# Tuning a nanobody against a FeoA-like domain

The target is a FeoA-like domain protein from Fusibacter, named for a family associated with ferrous iron transport.

Target sequence: MALTNAVIGKHVVLNTINGSDKLKRKLRDMGLTDGVRFMPVLKTRNGPMVVEIRGTRLAISDQIAAMLDVTPASV

Starting nanobody: QVQLVESGGGLVQAGGSLRLSCTASGYTGKALYEAWYRQAPGKERELVAAINLADFTEYADSVKGRFTISRDNTKNTVSLQMDSLKPEDTAVYYCNALLRPPRTREVYEFWGQGTQVTVSS

Predicted structure:
């Protein structure tokens, strides 16, 4: 599912990034690598989503969040 | 209280340049997200450029290669350098930030009042 539809406060696993190779490299450089376990922590109404990756909070736009295909993580 | 204060708007001829600045007064930490949005009359507000805490940048397709977002953490200022301006860039430009004020773990969203950019042909 797209990250935009993920449950806030529940961990997810990144399956794939739907974008150009340049965009994939940029996102991987900030920690969004294939198979990474991370958590959406806040979604603004018309702006960015905040995620927590390896203990660090980072914001990405809704457009970027829509490009991230994720699966709910096991408990 | 935290306020975002924009400056640098104005009237410029097509092909010209402007530099917008936004200062977060009353805030002394790093922002999780800083962005410029714009809204032309009769249109919805759209993202122009953004930068996050990891220095990941985003740009609208219509401004790529012409606009550059930058951050000066020593002055709590985010800037938008706008080069090769076109009449289509005419809009009110808004600064947007996600901040975590001291003594809270909560993240809050702030908006500036907007600054007019007008590009004449």
């Amino acid at each position: 599912m797209a990250l935009t539809n993920a449950v806030i406060g529940k961990h997810v696993v990144l399956n794939t990034i739907n974008g150009s190779d340049k965009l994939k490299r940029k996102l991987r450089d900030m920690g969004l690598t294939d198979g990474v376990r991370f958590m959406p922590v806040l979604k603004t109404r018309n702006g960015p989503m905040v995620v927590e990756i390896r203990g660090t909070r980072l914001a990405i736009s809704d457009q970027i969040a829509a490009m991230l295909d994720v699966t709910p993580a096991s408990v | 209280q935290v306020q975002l204060v924009e400056s640098g708007g104005g009237l410029v001829q097509a092909g010209g340049s402007l530099r917008l600045s936004c200062t977060a007064s009353g805030y002394t930490g790093k922002a999780l997200y800083e962005a410029w949005y714009r809204q032309a009359p009769g249109k919805e507000r759209e993202l122009v450029a953004a930068i996050n805490l990891a220095d990941f940048t985003e740009y609208a397709d219509s401004v790529k290669g012409r606009f550059t977002i930058s951050r000066d953490n020593t002055k709590n200022t985010v800037s938008l350098q706008m080069d090769s301006l076109k009449p289509e860039d005419t809009a009110v430009y808004y600064c947007n930030a996600l901040l975590r004020p001291p003594r809270t773990r909560e993240v809050y969203e702030f908006w500036g009042q907007g600054t007019q950019v007008t590009v004449s042909s």

The site spans helical residues (K22, L23, K26, L27, M30, Q63, I64), strand residues (L42, T44, G47, P48, V50, R57 to I60) and loop residues (R45, N46, S61). Nanobody numbering is sequential along the chain, rather than following an antibody scheme.

All structures and outcomes here are computed predictions, untested by experiment. Each variant makes substitutions in the template, the best nanobody so far, and is compared with it.

## 1. Y33→L

Problem: What happens when leucine replaces the CDR1 tyrosine?

Solution: Y33→L is disfavored by the calculation. The tyrosine rests against target P48 and A59, whereas the leucine variant cannot be placed reliably on the target. Leucine is hydrophobic too, but may be a poor stand-in for a broad, flat ring.

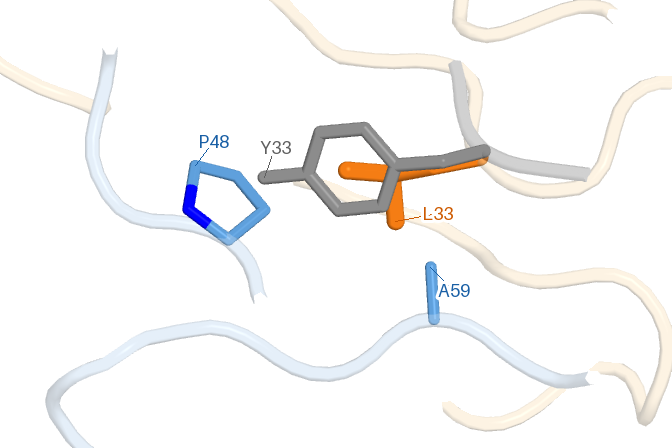
Y33→L beside target P48 and A59, with the old side chain in gray, the new one in orange and target residues in blue. Each close-up shows one of several predicted models, with close polar atoms joined by dashes; a bond that most other predictions lack is treated as absent in the text.

## 2. K30→I

Problem: Does swapping a CDR1 lysine for isoleucine matter?

Solution: K30→I leaves the modelled interaction essentially unchanged, and the template stays. Neither side chain makes lasting contact with the target, which probably explains why losing the charge matters so little.

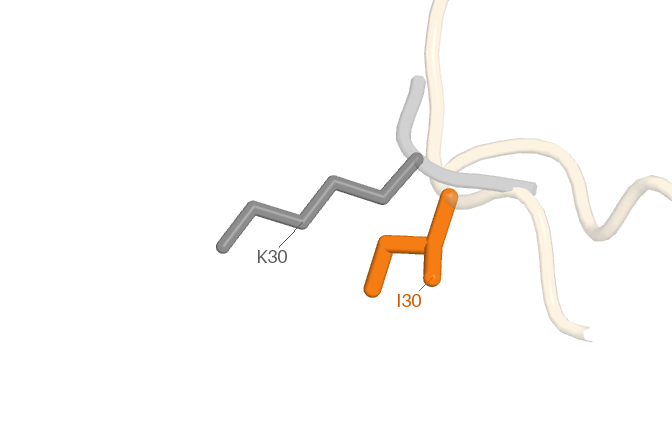
K30→I, with no target residue close enough to draw.

## 3. E58→Q

Problem: How does glutamine compare with glutamate in CDR2?

Solution: E58→Q gives a predicted loss. The glutamate hydrogen-bonds to target S61, including its backbone, and touches target I64. With glutamine, no dependable binding arrangement emerges. The two have similar shapes, so the charged carboxylate, a stronger hydrogen-bond acceptor, may be what counts.

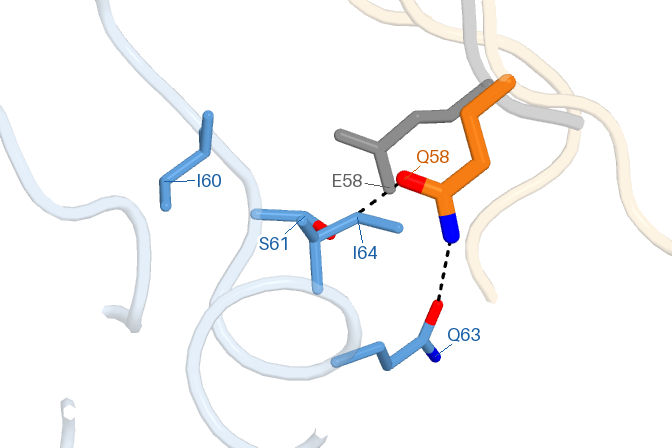
E58→Q with target I60, S61, Q63 and I64.

## 4. N52→I

Problem: What does isoleucine do in place of this CDR2 asparagine?

Solution: With N52→I, the modelled interaction gets stronger, and this variant becomes the template. Asparagine's hydrogen bond to the backbone of target A59 gives way to isoleucine lying against target S61.

The nanobody also shifts. Its L53 reaches target K26 and M30, and its framework Y37 hydrogen-bonds to the backbone of target N46, while its F56 leaves target L27 and M30. The benefit may come from this reseating as much as from isoleucine's own contact.

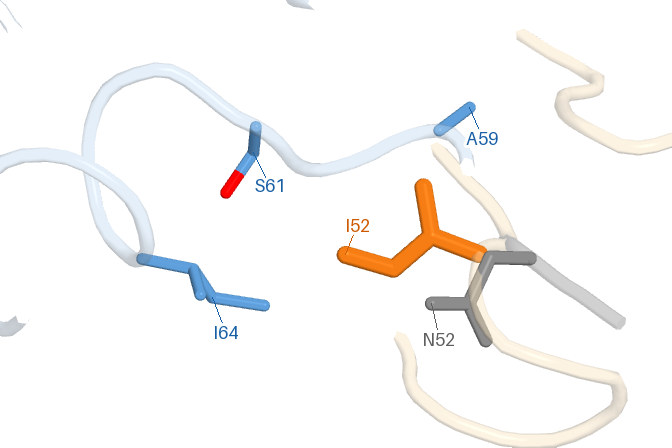
N52→I near target A59, S61 and I64, with the old nanobody laid onto the new pose.

## 5. A54→E and P102→R

Problem: What follows from adding an acid to CDR2 and a base to CDR3?

Solution: A54→E with P102→R brings a large predicted gain, and both enter the template. Alanine only grazes target K26, whereas glutamate forms a salt bridge with it and lies against target M30. Nanobody position 102 has no persistent target contact before or after. The salt bridge is a plausible explanation, but replacing proline could also alter the loop, so the credit stays with the pair.

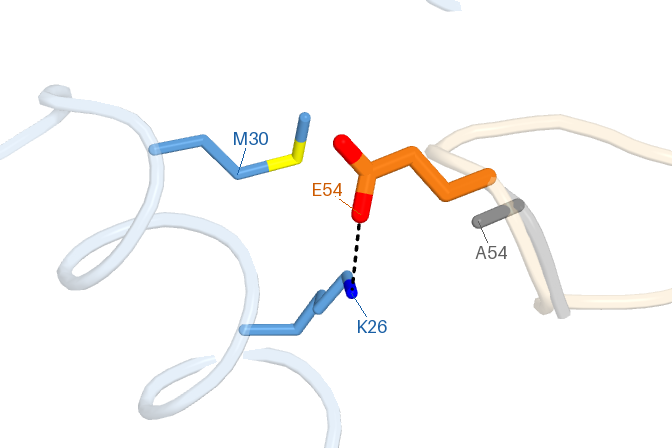
A54→E with target K26 and M30.

## 6. Y33→S

Problem: How does a small polar side chain fare at this CDR1 position?

Solution: The calculation strongly disfavors Y33→S. Tyrosine sits against target P48, but serine only brushes target P48 and A59. The salt bridge from nanobody E54 to target K26 also disappears, suggesting that the ring helps position the neighboring loop.

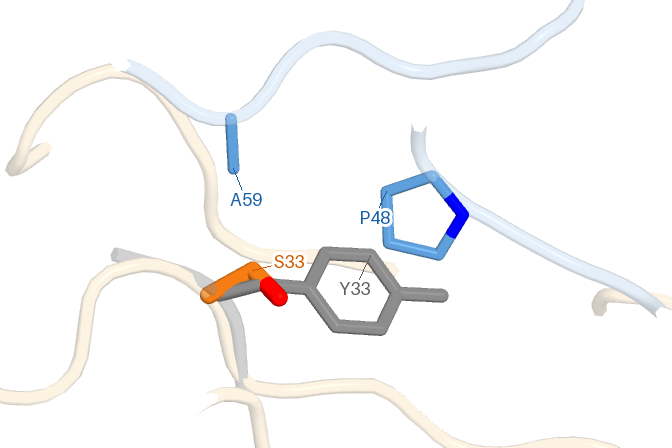
Y33→S with target P48 and A59.

## 7. I52→Y

Problem: What is the effect of an aromatic ring at position 52?

Solution: I52→Y makes the modelled interaction weaker. Isoleucine now lies along target A59, I60 and S61. Tyrosine trades A59 for I64 and adds a hydrogen bond to S61. However, nanobody Y37 loses its bond to target N46, and nanobody L53 loses target L27 and I64. The bulkier ring may push the surrounding contacts out of place.

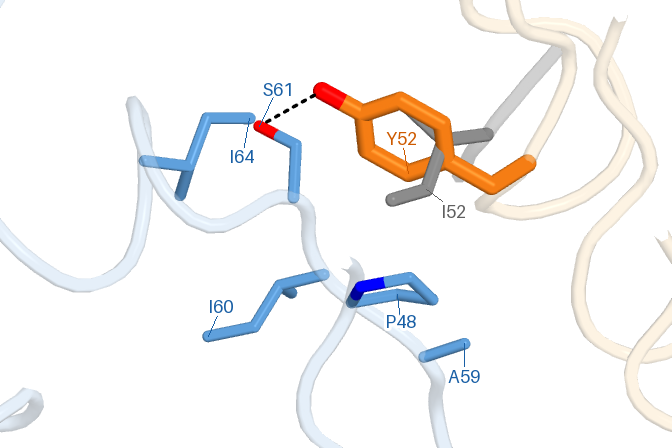
I52→Y with target P48, A59, I60, S61 and I64.

## 8. Y33→A

Problem: What happens when the CDR1 tyrosine is trimmed to a methyl group?

Solution: A large predicted loss follows Y33→A. Alanine gives up the contact with target P48 and scarcely reaches target A59. Nanobody L32 also loses target L58, and nanobody L53 loses target M30 and I64. As with serine, removing the ring appears to unsettle both CDR1 and CDR2.

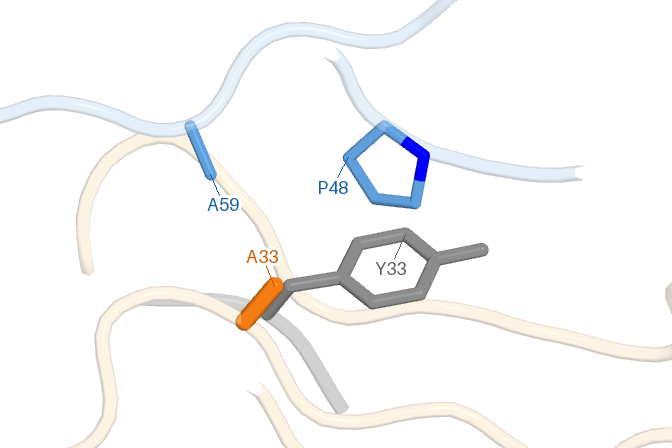
Y33→A with target P48 and A59.

## 9. I52→A and L98→F

Problem: How does shrinking a CDR2 residue while enlarging a CDR3 residue work out?

Solution: The modelled interaction gets much weaker with I52→A and L98→F. Alanine loses isoleucine's hold on target A59, I60 and S61. Phenylalanine extends leucine's contact with target T44 to P48 and V50, while nanobody L53 comes away from target K26 and L27. Either substitution could be responsible, and the ring's broader coverage does not rescue the pair.

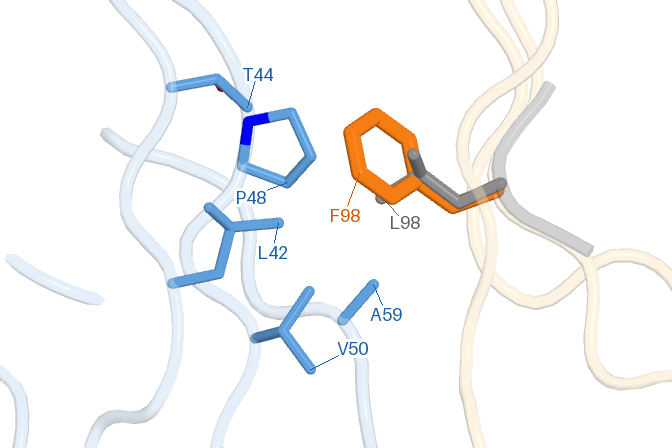
L98→F with target L42, T44, P48, V50 and A59.

## 10. E58→N

Problem: What does a short amide do at position 58?

Solution: E58→N is heavily disfavored by the calculation. In the template, glutamate hydrogen-bonds to target S61 and rests against target Q63. The asparagine variant yields no trustworthy placement. It lacks both glutamate's charge and its reach, and either may matter.

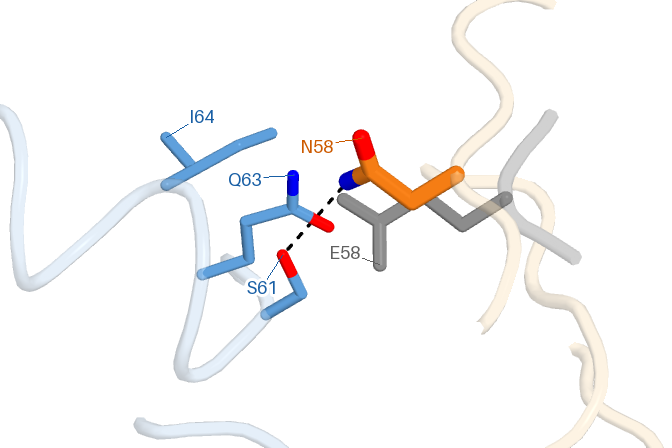
E58→N with target S61, Q63 and I64.

## 11. Y33→H and L53→I

Problem: How do a different ring in CDR1 and a leucine isomer in CDR2 compare with the template?

Solution: Together, Y33→H and L53→I produce a large predicted loss. In the template, Y33 covers target P48, and L53 nestles among target K26, L27, M30, L58 and I64. The variant's position on the target is uncertain. Histidine is smaller and more polar than tyrosine, and isoleucine branches closer to the backbone than leucine, but their effects cannot be separated here.

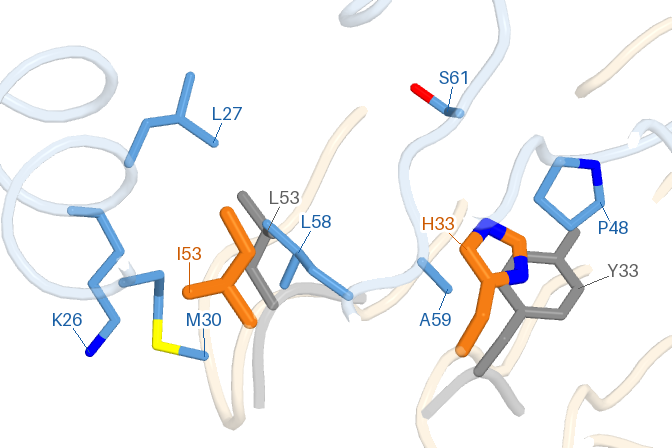
L53→I and Y33→H with target K26, L27, M30, P48, L58, A59 and S61.

## 12. E58→M

Problem: What if position 58 carries a flexible, nonpolar side chain?

Solution: E58→M weakens the modelled interaction sharply. Methionine touches target I64, but gives up the hydrogen bond to target S61 and the contact with Q63. Nanobody I52 also slips off target A59 and I60. Hydrophobic contact seems a poor exchange for a carboxylate at this polar spot.

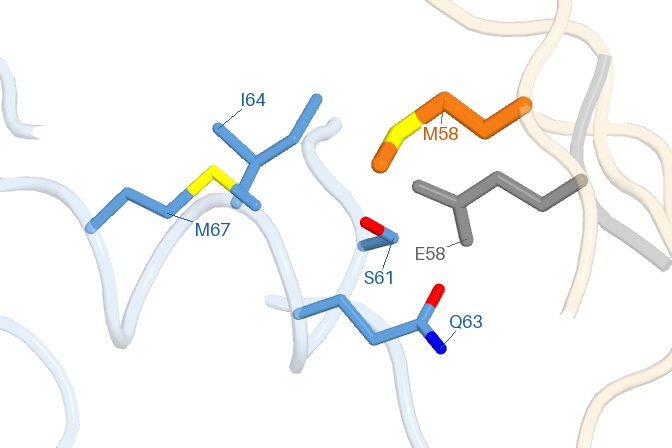
E58→M with target S61, Q63, I64 and M67.

## 13. V107→Y

Problem: How does tyrosine fare in place of a CDR3 valine?

Solution: The calculation comes out strongly against V107→Y. Valine fits against target V50 and R57, while tyrosine merely skims target L42. Nanobody I52 also loses target A59, I60 and S61. The ring may be too large for valine's niche, shifting the nanobody as a whole.

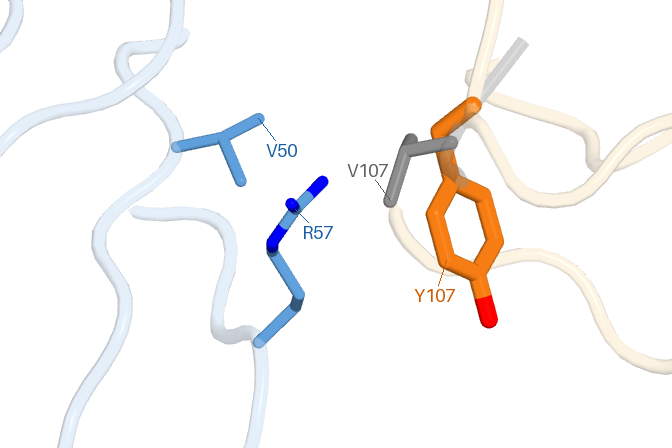
V107→Y with target V50 and R57.

## 14. I52→M and E58→Q

Problem: What comes of placing methionine and glutamine together in CDR2?

Solution: I52→M with E58→Q gives a steep predicted loss. Methionine keeps target I60 and adds I64, but leaves A59 and S61. Glutamine retains a hydrogen bond to target S61 and adds one to Q63, while nanobody Y37 loses its bond to target N46. Glutamine was already disfavored alone in an earlier template, so methionine's share is unclear. An extra local hydrogen bond need not improve the whole interface.

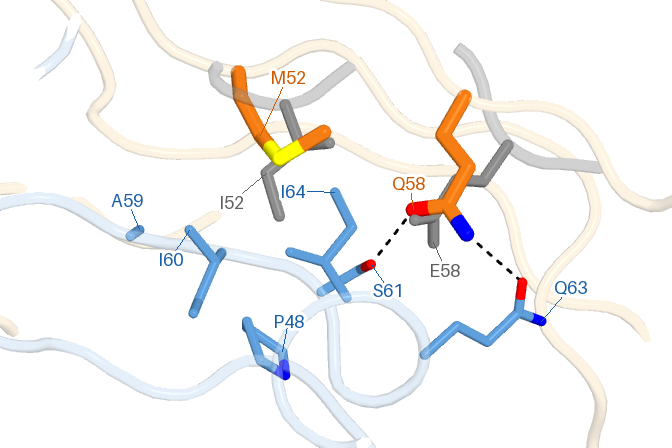
I52→M and E58→Q with target P48, A59, I60, S61, Q63 and I64.

## 15. E54→A and V107→I

Problem: What happens when position 54 returns to alanine and valine 107 gains a carbon?

Solution: The modelled interaction is much weaker with E54→A and V107→I. Alanine loses the salt bridge to target K26 and the contact with M30. Isoleucine touches target V50 and R57 just as valine does, although nanobody L32 loses target R57 and L58. The result is consistent with a useful salt bridge, but crowding by isoleucine could also contribute.

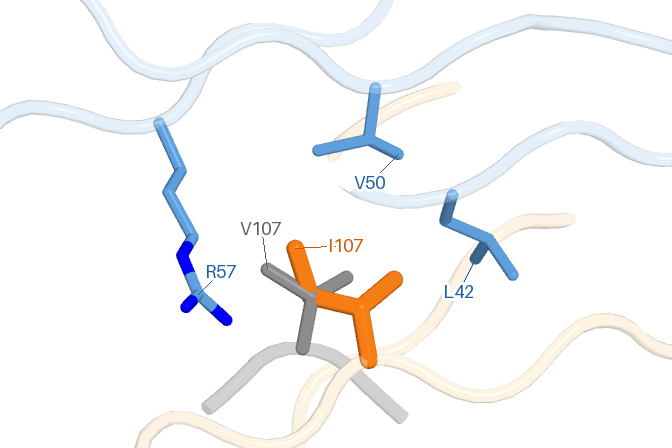
V107→I with target L42, V50 and R57.

## 16. Y33→I

Problem: How does a branched hydrophobic residue compare with the CDR1 tyrosine?

Solution: Y33→I is strongly disfavored by the calculation. Isoleucine keeps target P48 and adds A59, so its own contacts do not explain the result. Elsewhere, nanobody L32 loses target R57, nanobody Y37 loses its bond to target N46, and nanobody L53 loses target L27. Tyrosine's shape may support the wider interface in a way that simply touching P48 does not.

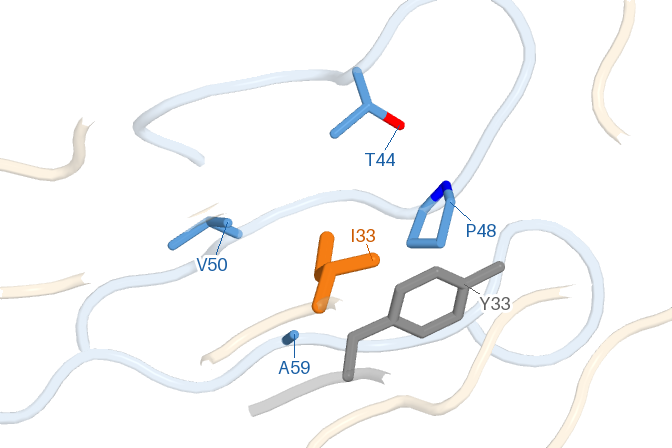
Y33→I with target T44, P48, V50 and A59.

## 17. E109→R

Problem: What does reversing a charge in CDR3 do?

Solution: E109→R is favored by the calculation and joins the template. Arginine keeps glutamate's contact with target T44 and adds hydrogen bonds to the backbone of target R45 and N46. The nanobody's own R45, in the framework, also gains a backbone hydrogen bond with target N46. Arginine's long reach and hydrogen-bond donors probably suit this loop's carbonyl groups, to which glutamate has nothing to donate.

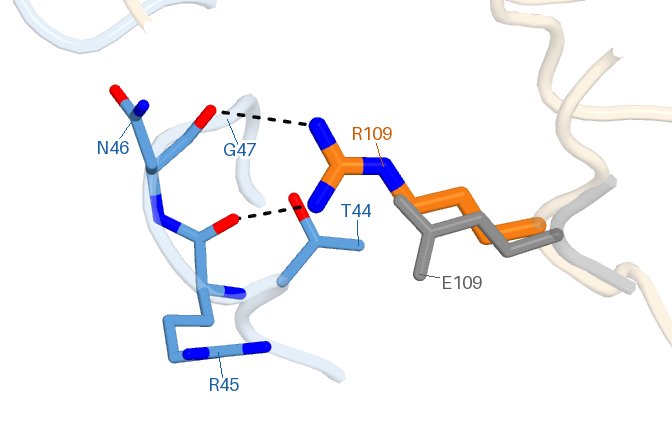
E109→R with target T44, R45, N46 and G47.

## 18. I52→V

Problem: Does removing one carbon from isoleucine 52 make a difference?

Solution: I52→V is about neutral in the calculation, so the template keeps isoleucine. Valine only lightly contacts target S61 and I64, where isoleucine lies along A59, I60 and S61. The thinner contact does not account for the even result. Their shared branching next to the backbone may matter more than how much surface they cover.

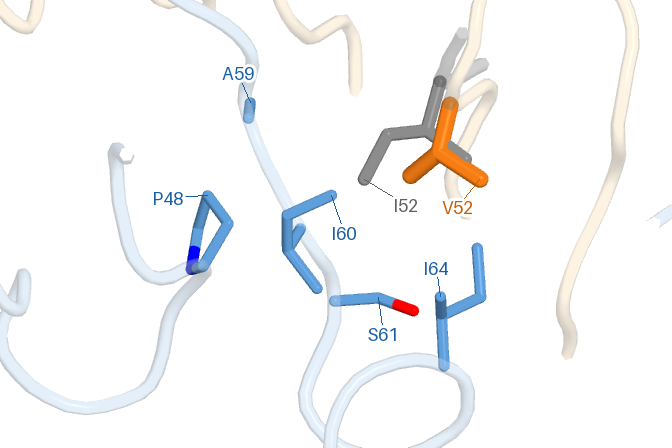
I52→V with target P48, A59, I60, S61 and I64.

## 19. E54→M and F56→D

Problem: What happens when the acid moves two places along CDR2?

Solution: E54→M with F56→D results in a predicted loss, leaving the template unchanged. Methionine keeps target M30 but cannot form the salt bridge to K26. Aspartate makes its own bridge to target K26, but gives up phenylalanine's contacts with target K22 and L23. Either the relocated charge or the missing ring could explain the result.

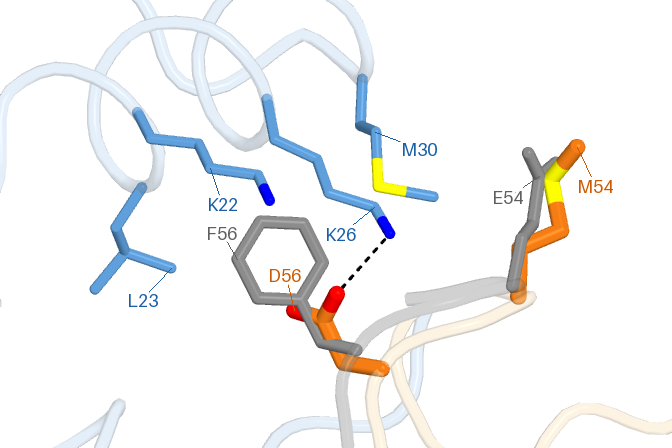
F56→D and E54→M with target K22, L23, K26 and M30.

## The final design

The best design comes from variant 17 and carries N52→I, A54→E, P102→R and E109→R. The calculation favors it by a wide margin over the starting nanobody and predicts its interface with confidence.

Final nanobody: QVQLVESGGGLVQAGGSLRLSCTASGYTGKALYEAWYRQAPGKERELVAAIILEDFTEYADSVKGRFTISRDNTKNTVSLQMDSLKPEDTAVYYCNALLRPRRTREVYRFWGQGTQVTVSS

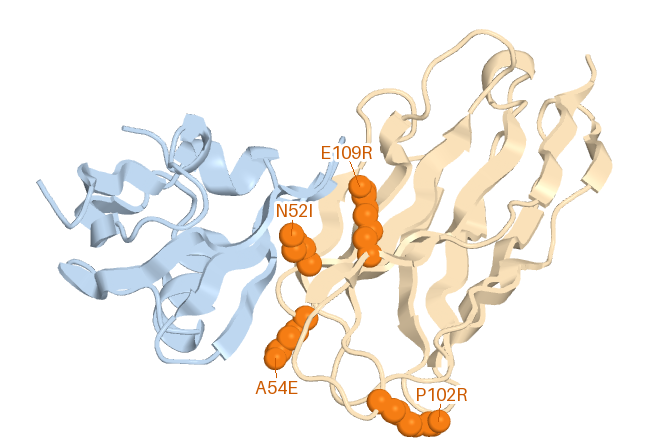
The final complex, with the target in pale blue, the nanobody in pale orange and side chains that differ from the start as orange spheres.

## What this target wants

Along the target's K22 to M30 helix, the predictions favor hydrophobic cover with acids alongside. Nanobody L53 and F56 supply the cover, while E54 and D55 form salt bridges with target K26. Positions 53, 54 and 56 were changed only in paired substitutions and 55 not at all, so their individual roles are inferred.

Near target P48 and A59 to Q63, the calculation favors tyrosine at nanobody position 33, isoleucine or valine at 52, and glutamate at 58 to hydrogen-bond with target S61.

At the target's T44 to N46 loop, it favors arginine at nanobody position 109, with framework Y37 and R45 adding hydrogen bonds. Nearby, nanobody L98 touches target P48, while nanobody L32, V107 and a salt bridge from E106 engage target R57.

The predictions argue against smaller residues at nanobody position 33, neutral replacements at 58, and tyrosine at 52 or 107. They also caution against judging a substitution by its own contacts, since several disfavored variants gain one locally while losing others across the interface.